The nanobody covers a patch of the target that mixes charged side chains, many of them acidic, with greasy ones, spread over short helices, strands and the loops beside them. The target is a CENP-V/GFA domain-containing protein from Pseudomonadota. Every structure and binding outcome described here is a model's prediction, not a laboratory measurement.

Target sequence: MTDQIATGSCQCGKIRYSLLAPSRELHHCHCSMCRKCHASMFGTYATIQREYFLLEEGKEHLTTHLTTSDVHRHFCSGCGAHIYIDVDWEPDLVWFTPGTIDTGHPQHPVETERHIWVGSKNPLYSITGDLPKHEEFD
Starting nanobody sequence: QVQLQESGGGLVQAGGSLRLSCAASAATIEFYIMGWYRQAPGKERAAAAAATSDGRTFAADSVKGRFTISRDNAKNTVYLQMNSLKPEDTAVYYCAAEETYSIDWKYWGQGTQVTVSS

Computed backbone of the complex, before any changes:
Amino acid sequence: MTDQIATGSCQCGKIRYSLLAPSRELHHCHCSMCRKCHASMFGTYATIQREYFLLEEGKEHLTTHLTTSDVHRHFCSGCGAHIYIDVDWEPDLVWFTPGTIDTGHPQHPVETERHIWVGSKNPLYSITGDLPKHEEFD
Amino acid sequence: QVQLQESGGGLVQAGGSLRLSCAASAATIEFYIMGWYRQAPGKERAAAAAATSDGRTFAADSVKGRFTISRDNAKNTVYLQMNSLKPEDTAVYYCAAEETYSIDWKYWGQGTQVTVSS
């Protein structure tokens, strides 16, 4: 038996990963760096302990872009899909993109779902629903 | 800094079994994520099985129920028990190790060939 609870991949399929444990939380980030890196109104991430984020295939197709504060953003060199972020001051954690999940679920506690950095939200987008809204990370 | 050496590959008939061994040196494997990757001709290297330092395991869908990873920290060795082998399991199998705060599989053995004849 395996402890795999979810799988994901980039759009072209060259990069594949598995989640081996529940994620800590899930958030929708409205900061300008996340919006620009994803070419989207916000970026969605879930947080997992690094050792539970297994890169199954395609490590050689990852490219890294460094944004401020030693934040490393990893994306597919072939199709541009962003897969995960790691940061120098949190070496035990990975923020992966649940939009790339193919099967399963991150199994994060539902009460952790929230919008962050909402003060930087793009004015063309209106947040709907009842999720908490935070001005900063928490 | 950990060094890895695979053994146990070879030629086997379909339906047979093999056990691969990966002996580690220069560091203990207790706090490493250990994995077995394989590369078939013309394909990219992909994980077949892996084990976290705290004992969580992964097996690829194509090998679930047939392959079992295990480790013996006292012998500093990781095993892959491969049962009900199929011709599509033919590949070079690589032992890999990674520190628990990294996901970039940094340490690799030289590989061992497994060939499954029909």

Residues are numbered sequentially along each chain, not by an antibody scheme. In the starting model, the nanobody's second CDR loop lies against the target's Glu51, Tyr52 and Leu54 and its N-terminal residues. Phe58 in that loop sits among the target's Ser18, Leu20, Leu54 and Glu56. In the third CDR loop, Ile103 rests on the target's Arg50, Phe53 and Tyr84, while Asp104 forms a salt bridge with Lys59. Framework residues run along the target's Leu55 to His61. Each design below is compared with the parent sequence, the best one so far.

The first design makes the change Asp54→Glu in the second CDR loop. It is strongly disfavored by the calculation, and the parent sequence stays. Asp54 hydrogen-bonds to the target's Tyr52, although its negative charge lies near Glu51. With Glu, the model no longer settles on a reliable pose. The charge is the same, so the extra length is probably what fits badly.

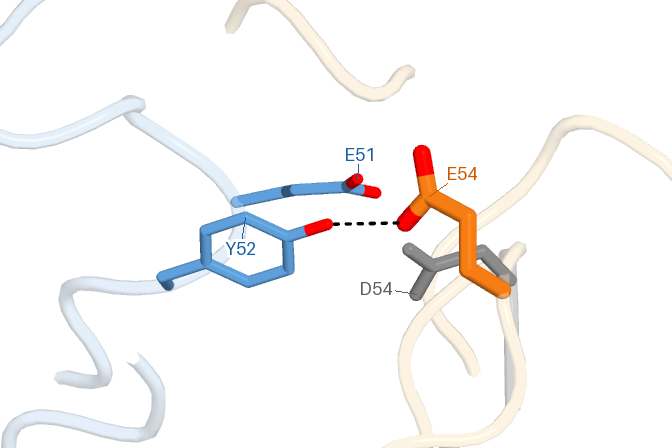
Asp54→Glu, with the old side chain in gray, the new one in orange and the target's Glu51 and Tyr52 in blue. These views use one predicted model apiece and draw its polar contacts as dashes; only those that persist from model to model count as bonds in the text.

Next comes Ile103→Glu, in the third CDR loop. The modelled interface deteriorates badly, and the change is dropped. Ile103 lies against the target's Arg50, Phe53 and Tyr84, but the Glu version has no dependable placement. A charged side chain is likely a poor substitute for a greasy one beside Phe53, even with Arg50 close by.

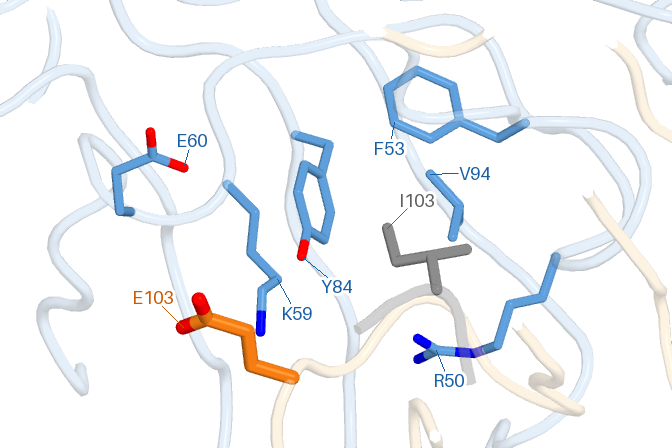
Ile103→Glu, laid onto the parent's pose, near the target's Arg50, Phe53 and Tyr84.

Phe58→Pro alters the second CDR loop. Predicted affinity falls sharply, so Phe58 is kept. Its ring touches the target's Ser18, Leu20, Leu54 and Glu56, and the model cannot place the Pro version with confidence. Pro is smaller and not aromatic, so it probably fills this site poorly.

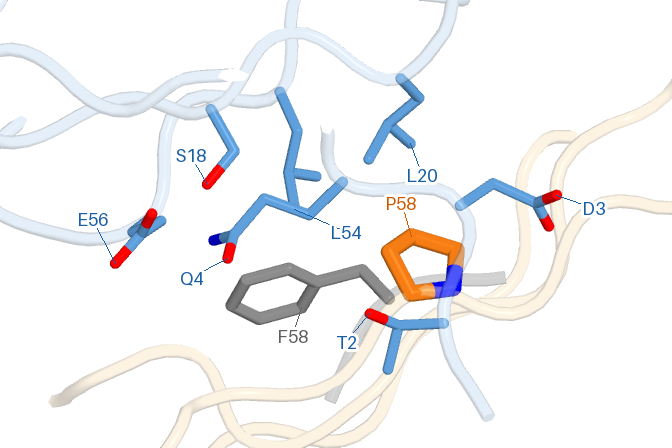
Phe58→Pro, laid onto the parent's pose, among the target's Ser18, Leu20, Leu54 and Glu56.

Another design pairs Ile33→Val, in the first CDR loop, with Asp54→Gly. It greatly underperforms the parent sequence in silico, and neither change is kept. Ile33 rests on the target's Glu51, and Asp54 hydrogen-bonds to Tyr52. Gly has no side chain to make that bond, which may contribute, but the pose is uncertain and the pair cannot be separated.

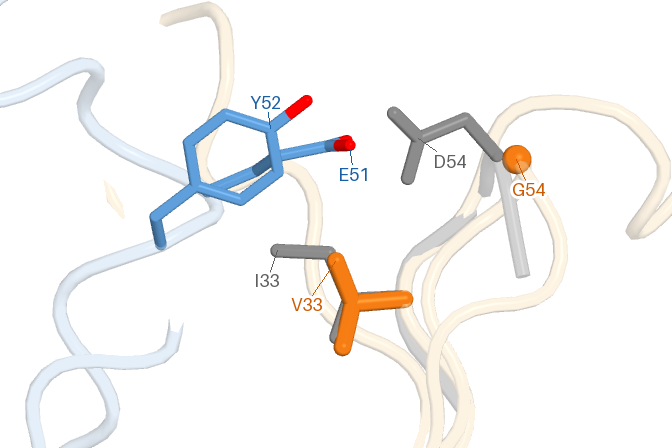
Ile33→Val and Asp54→Gly, laid onto the parent's pose, beside the target's Glu51 and Tyr52.

Ile33→Gln tests the first CDR loop alone. The change is predicted to impair binding severely, and Ile33 remains. The parent's contact here is with the target's Glu51, and no trustworthy arrangement replaces it. Gln is of similar size but polar, which suggests that this spot prefers a greasy side chain.

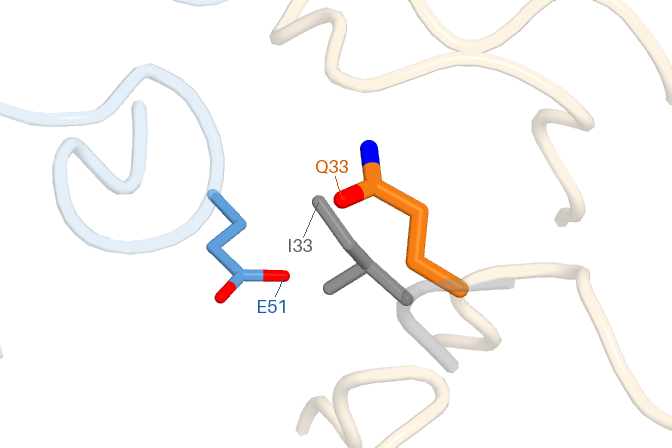
Ile33→Gln, facing the target's Glu51.

The same Ile33→Gln is then combined with Phe58→Tyr. This design too is heavily disfavored by the calculation, and the parent sequence is unchanged. Tyr keeps an aromatic ring where Phe58 meets the target's Leu20 and Leu54, but adds a polar hydroxyl. Because Ile33→Gln fares just as badly alone, the result says little about Tyr58, and the model offers no firm pose to inspect.

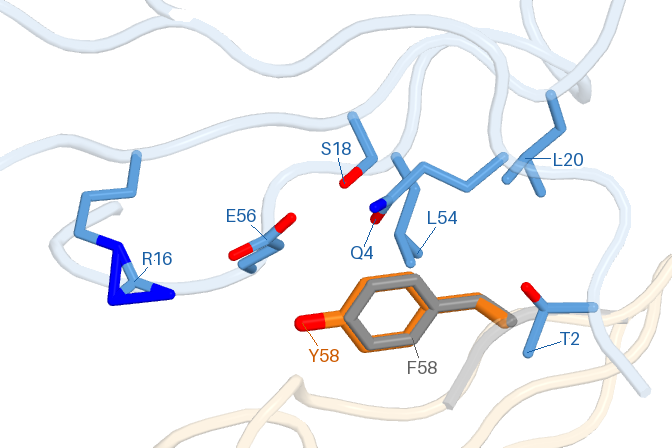
Phe58→Tyr, near the target's Ser18, Leu20, Leu54 and Glu56.

Phe58→Lys puts a positive charge at the same site. The modelled interface suffers a large loss, and Phe58 stays. The target's Glu56 is nearby and oppositely charged, yet the model finds no pose it can trust. A likely reason is that Lys cannot replace an aromatic ring beside Leu20 and Leu54.

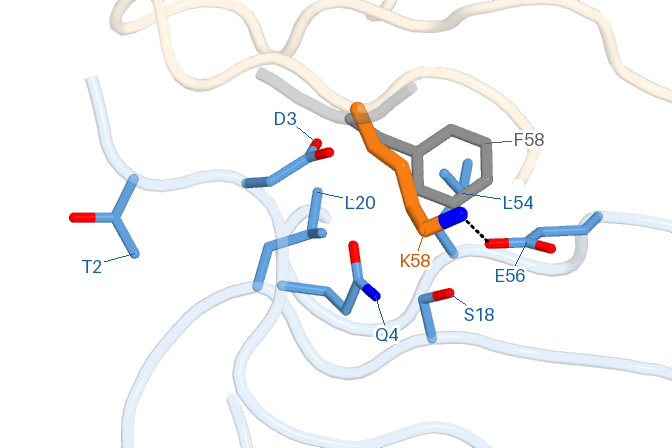
Phe58→Lys, near the target's Leu20, Leu54 and Glu56.

In the second CDR loop, Thr52→Glu exchanges a small, neutral side chain for a larger, acidic one. Predicted affinity drops steeply, and the change is not carried forward. Thr52 sits against the target's Glu51 and Tyr52. Placing a second negative charge next to Glu51 probably causes repulsion, and the resulting pose is unreliable.

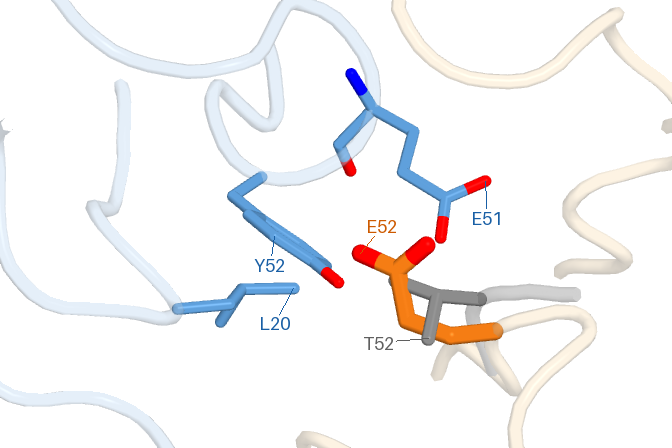
Thr52→Glu, laid onto the parent's pose, next to the target's Glu51 and Tyr52.

Ile103→Gly removes the side chain at 103 altogether. The design underperforms in silico, by a clear margin though not a drastic one, and Ile103 is retained. The packing on the target's Phe53 and Tyr84 disappears, leaving only faint contact with Arg50 and Lys59. The missing greasy bulk is the probable cause.

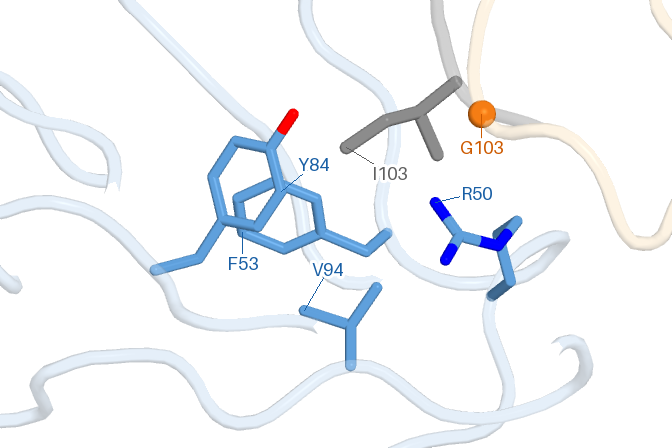
Ile103→Gly, near the target's Arg50, Phe53, Tyr84 and Val94.

Glu98→Arg reverses a charge in the third CDR loop. The change is predicted to improve binding, and it joins the parent sequence. Glu98 has no steady contact with the target, whereas the Arg98 side chain hydrogen-bonds to the backbone of the target's Arg50 and Phe53. Those new bonds plausibly outweigh two small losses elsewhere, Glu44 packing on His61 and Tyr101 packing on Pro91.

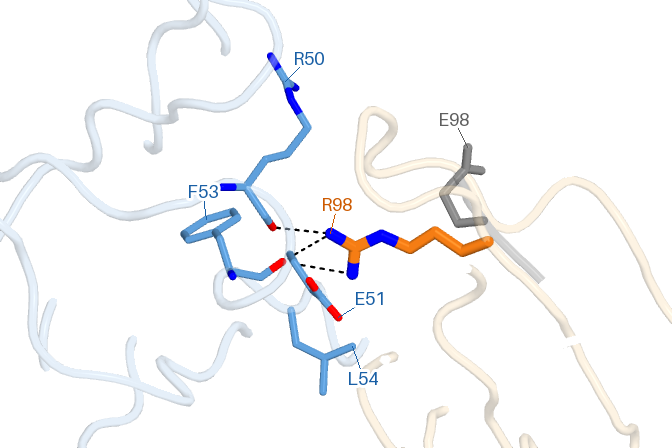
Glu98→Arg, near the target's Arg50 and Phe53.

With Arg98 in place, Tyr101→Glu and Asp104→Tyr are made together. The design falls far behind the parent sequence in the calculation, and both changes are discarded. Asp104 forms a salt bridge with the target's Lys59, which an uncharged Tyr cannot do. That loss may matter, but Tyr101→Glu could contribute as well, and no confident model shows how.

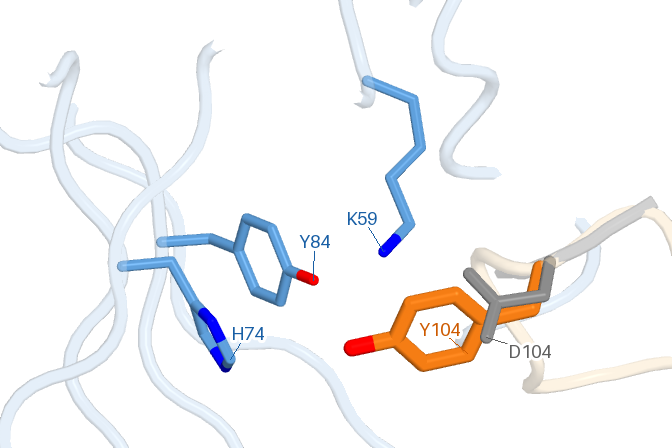
Asp104→Tyr, laid onto the parent's pose, near the target's Lys59, His74 and Tyr84.

Ser102→Leu and Ile103→Gly form another pair. The modelled interface deteriorates greatly, and neither is kept. Ser102 only grazes the target's Arg50, while Ile103 packs against Arg50, Phe53, Leu55 and Tyr84. Losing the Ile side chain was already unfavorable by itself, so it probably contributes here. What Leu102 adds is unclear, since the pose is not dependable.

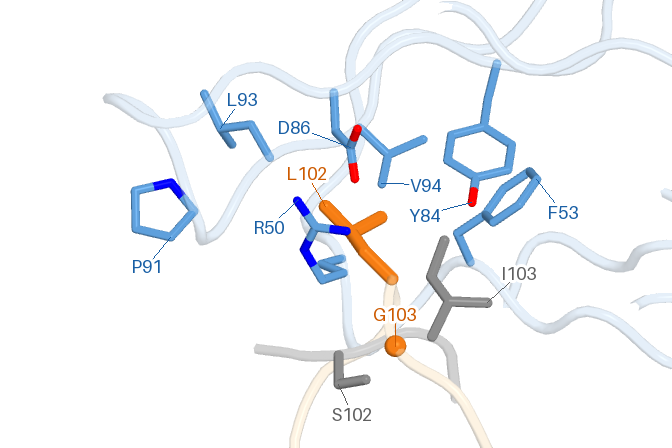
Ser102→Leu and Ile103→Gly, laid onto the parent's pose, near the target's Arg50, Phe53 and Tyr84.

Phe58→Val keeps a greasy side chain but a smaller one. It is strongly disfavored by the calculation, and Phe58 is kept. Val58 still touches the target's Gln4 and Leu20 but loses Ser18, Leu54 and Glu56. Its smaller size likely explains this. Elsewhere, Ile103 and Trp105 also lose contacts, with Arg50 and Leu54 respectively.

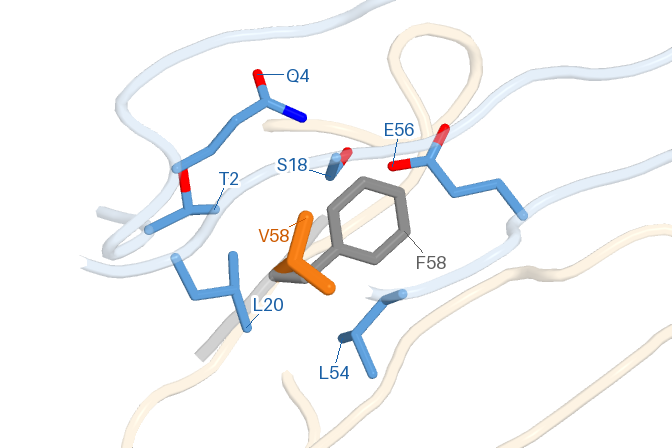
Phe58→Val, near the target's Gln4, Leu20, Leu54 and Glu56.

Thr100→Lys and Trp105→Phe are introduced together in the third CDR loop. This design outperforms the parent sequence in silico, and both changes are carried forward. Lys100 lightly touches the target's Arg50 and Glu51, and Phe105 still packs on Leu54 as Trp105 did. Opposite charges on Lys100 and Glu51 may help, but the two changes are not tested apart.

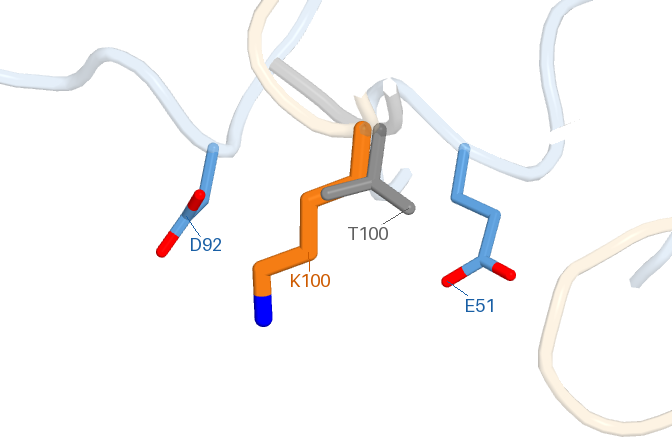
Thr100→Lys, near the target's Glu51 and Asp92.

Tyr101→Thr trims a large aromatic side chain. Predicted affinity rises, and Thr101 enters the parent sequence. Tyr101 makes only slight contact with the target's Arg50, Pro91 and Asp92, while the backbone of Thr101 hydrogen-bonds to Arg50. Ile103 also gains contact with Val94. The smaller side chain perhaps lets the loop sit better.

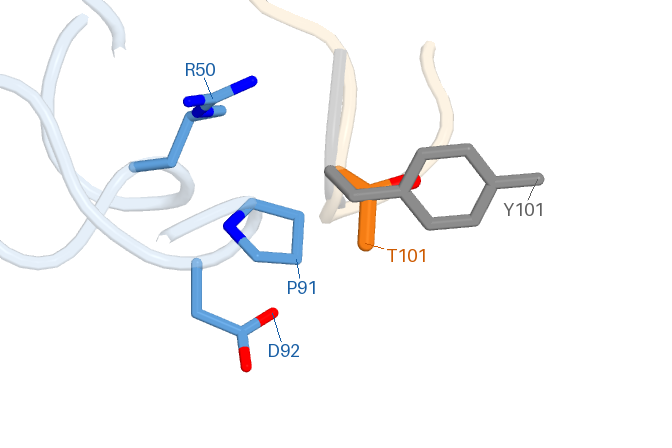
Tyr101→Thr, near the target's Arg50, Pro91 and Asp92.

Ala50→Tyr and Arg98→Tyr are tried as a pair. Together they are predicted to impair binding severely, and both are rejected. Ala50 is a small residue against the target's Leu54, and Arg98 bonds to the backbone of Arg50 and Phe53. Tyr is much bulkier than Ala and lacks the charge of Arg, but the shared result and uncertain pose leave the blame undivided.

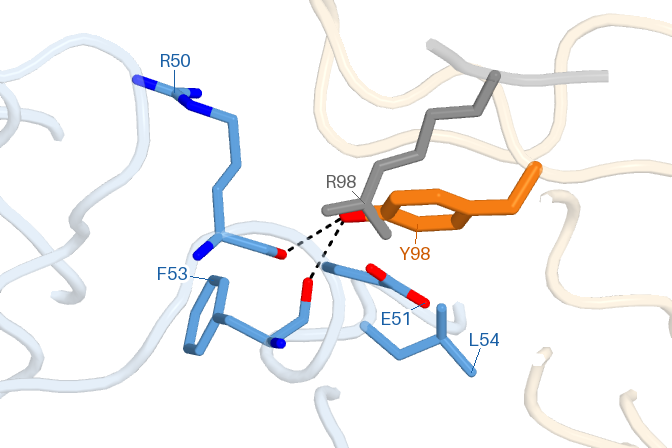
Arg98→Tyr, near the target's Arg50 and Phe53.

Thr52→Asn is a modest change in size, towards a more polar side chain. The modelled interface is nevertheless much worse, and Thr52 stays. Asn52 gains a hydrogen bond to the backbone of the target's Glu51, but packing on Glu51 and Tyr52 is lost, as are the hydrogen bonds from the neighboring Ser53 to Glu51. The new bond probably does not repay those losses.

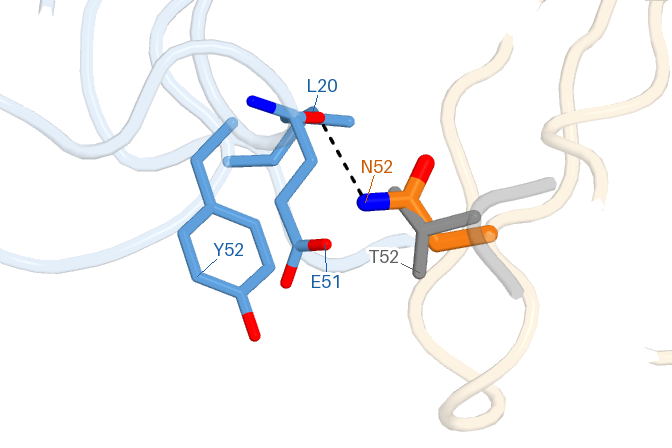
Thr52→Asn, near the target's Leu20, Glu51 and Tyr52.

Arg98→Phe tests an aromatic side chain at 98 on its own. The design underperforms by a wide margin in silico, and Arg98 is retained. Phe cannot supply the side-chain hydrogen bonds that Arg98 makes to the backbone of the target's Arg50 and Phe53, which is the likely reason. No trustworthy pose shows an alternative.

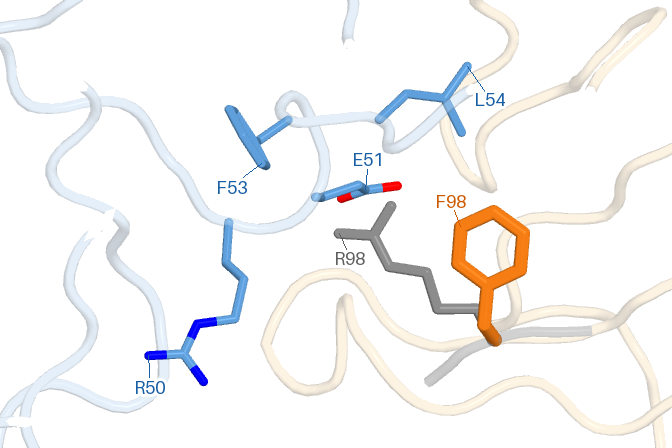
Arg98→Phe, laid onto the parent's pose, near the target's Arg50 and Phe53.

The best design overall carries Glu98→Arg, Thr100→Lys, Tyr101→Thr and Trp105→Phe, and its predicted affinity is far above that of the starting nanobody.

Final nanobody sequence: QVQLQESGGGLVQAGGSLRLSCAASAATIEFYIMGWYRQAPGKERAAAAAATSDGRTFAADSVKGRFTISRDNAKNTVYLQMNSLKPEDTAVYYCAAREKTSIDFKYWGQGTQVTVSS

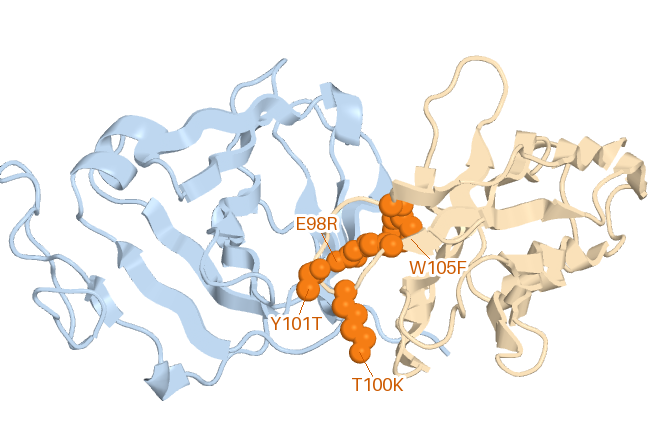
The whole final complex, with the target in pale blue, the nanobody in pale orange and the changed side chains as orange spheres.

For this target, the predictions favor a large aromatic side chain at 58, set among Leu20, Leu54 and Glu56: Pro, Lys and Val all fail there, while Tyr is never tested alone. They favor greasy Ile at 103, against Phe53 and Tyr84, over Glu or Gly. Ile also suits 33 better than polar Gln, with Val untested by itself. Near Glu51 and Tyr52, the calculation prefers Thr at 52 to Glu or Asn, and Asp at 54 to the longer Glu. Arg at 98 is favored for its bonds to the target's backbone, and Phe does not replace it. A small Thr at 101 is preferred to Tyr. Lys100 and Phe105 are supported only as a pair, and keeping Asp104 opposite Lys59 is sensible but not proven in isolation. The changes to avoid are extra acid beside Glu51 and polar, charged or undersized replacements at the greasy contacts.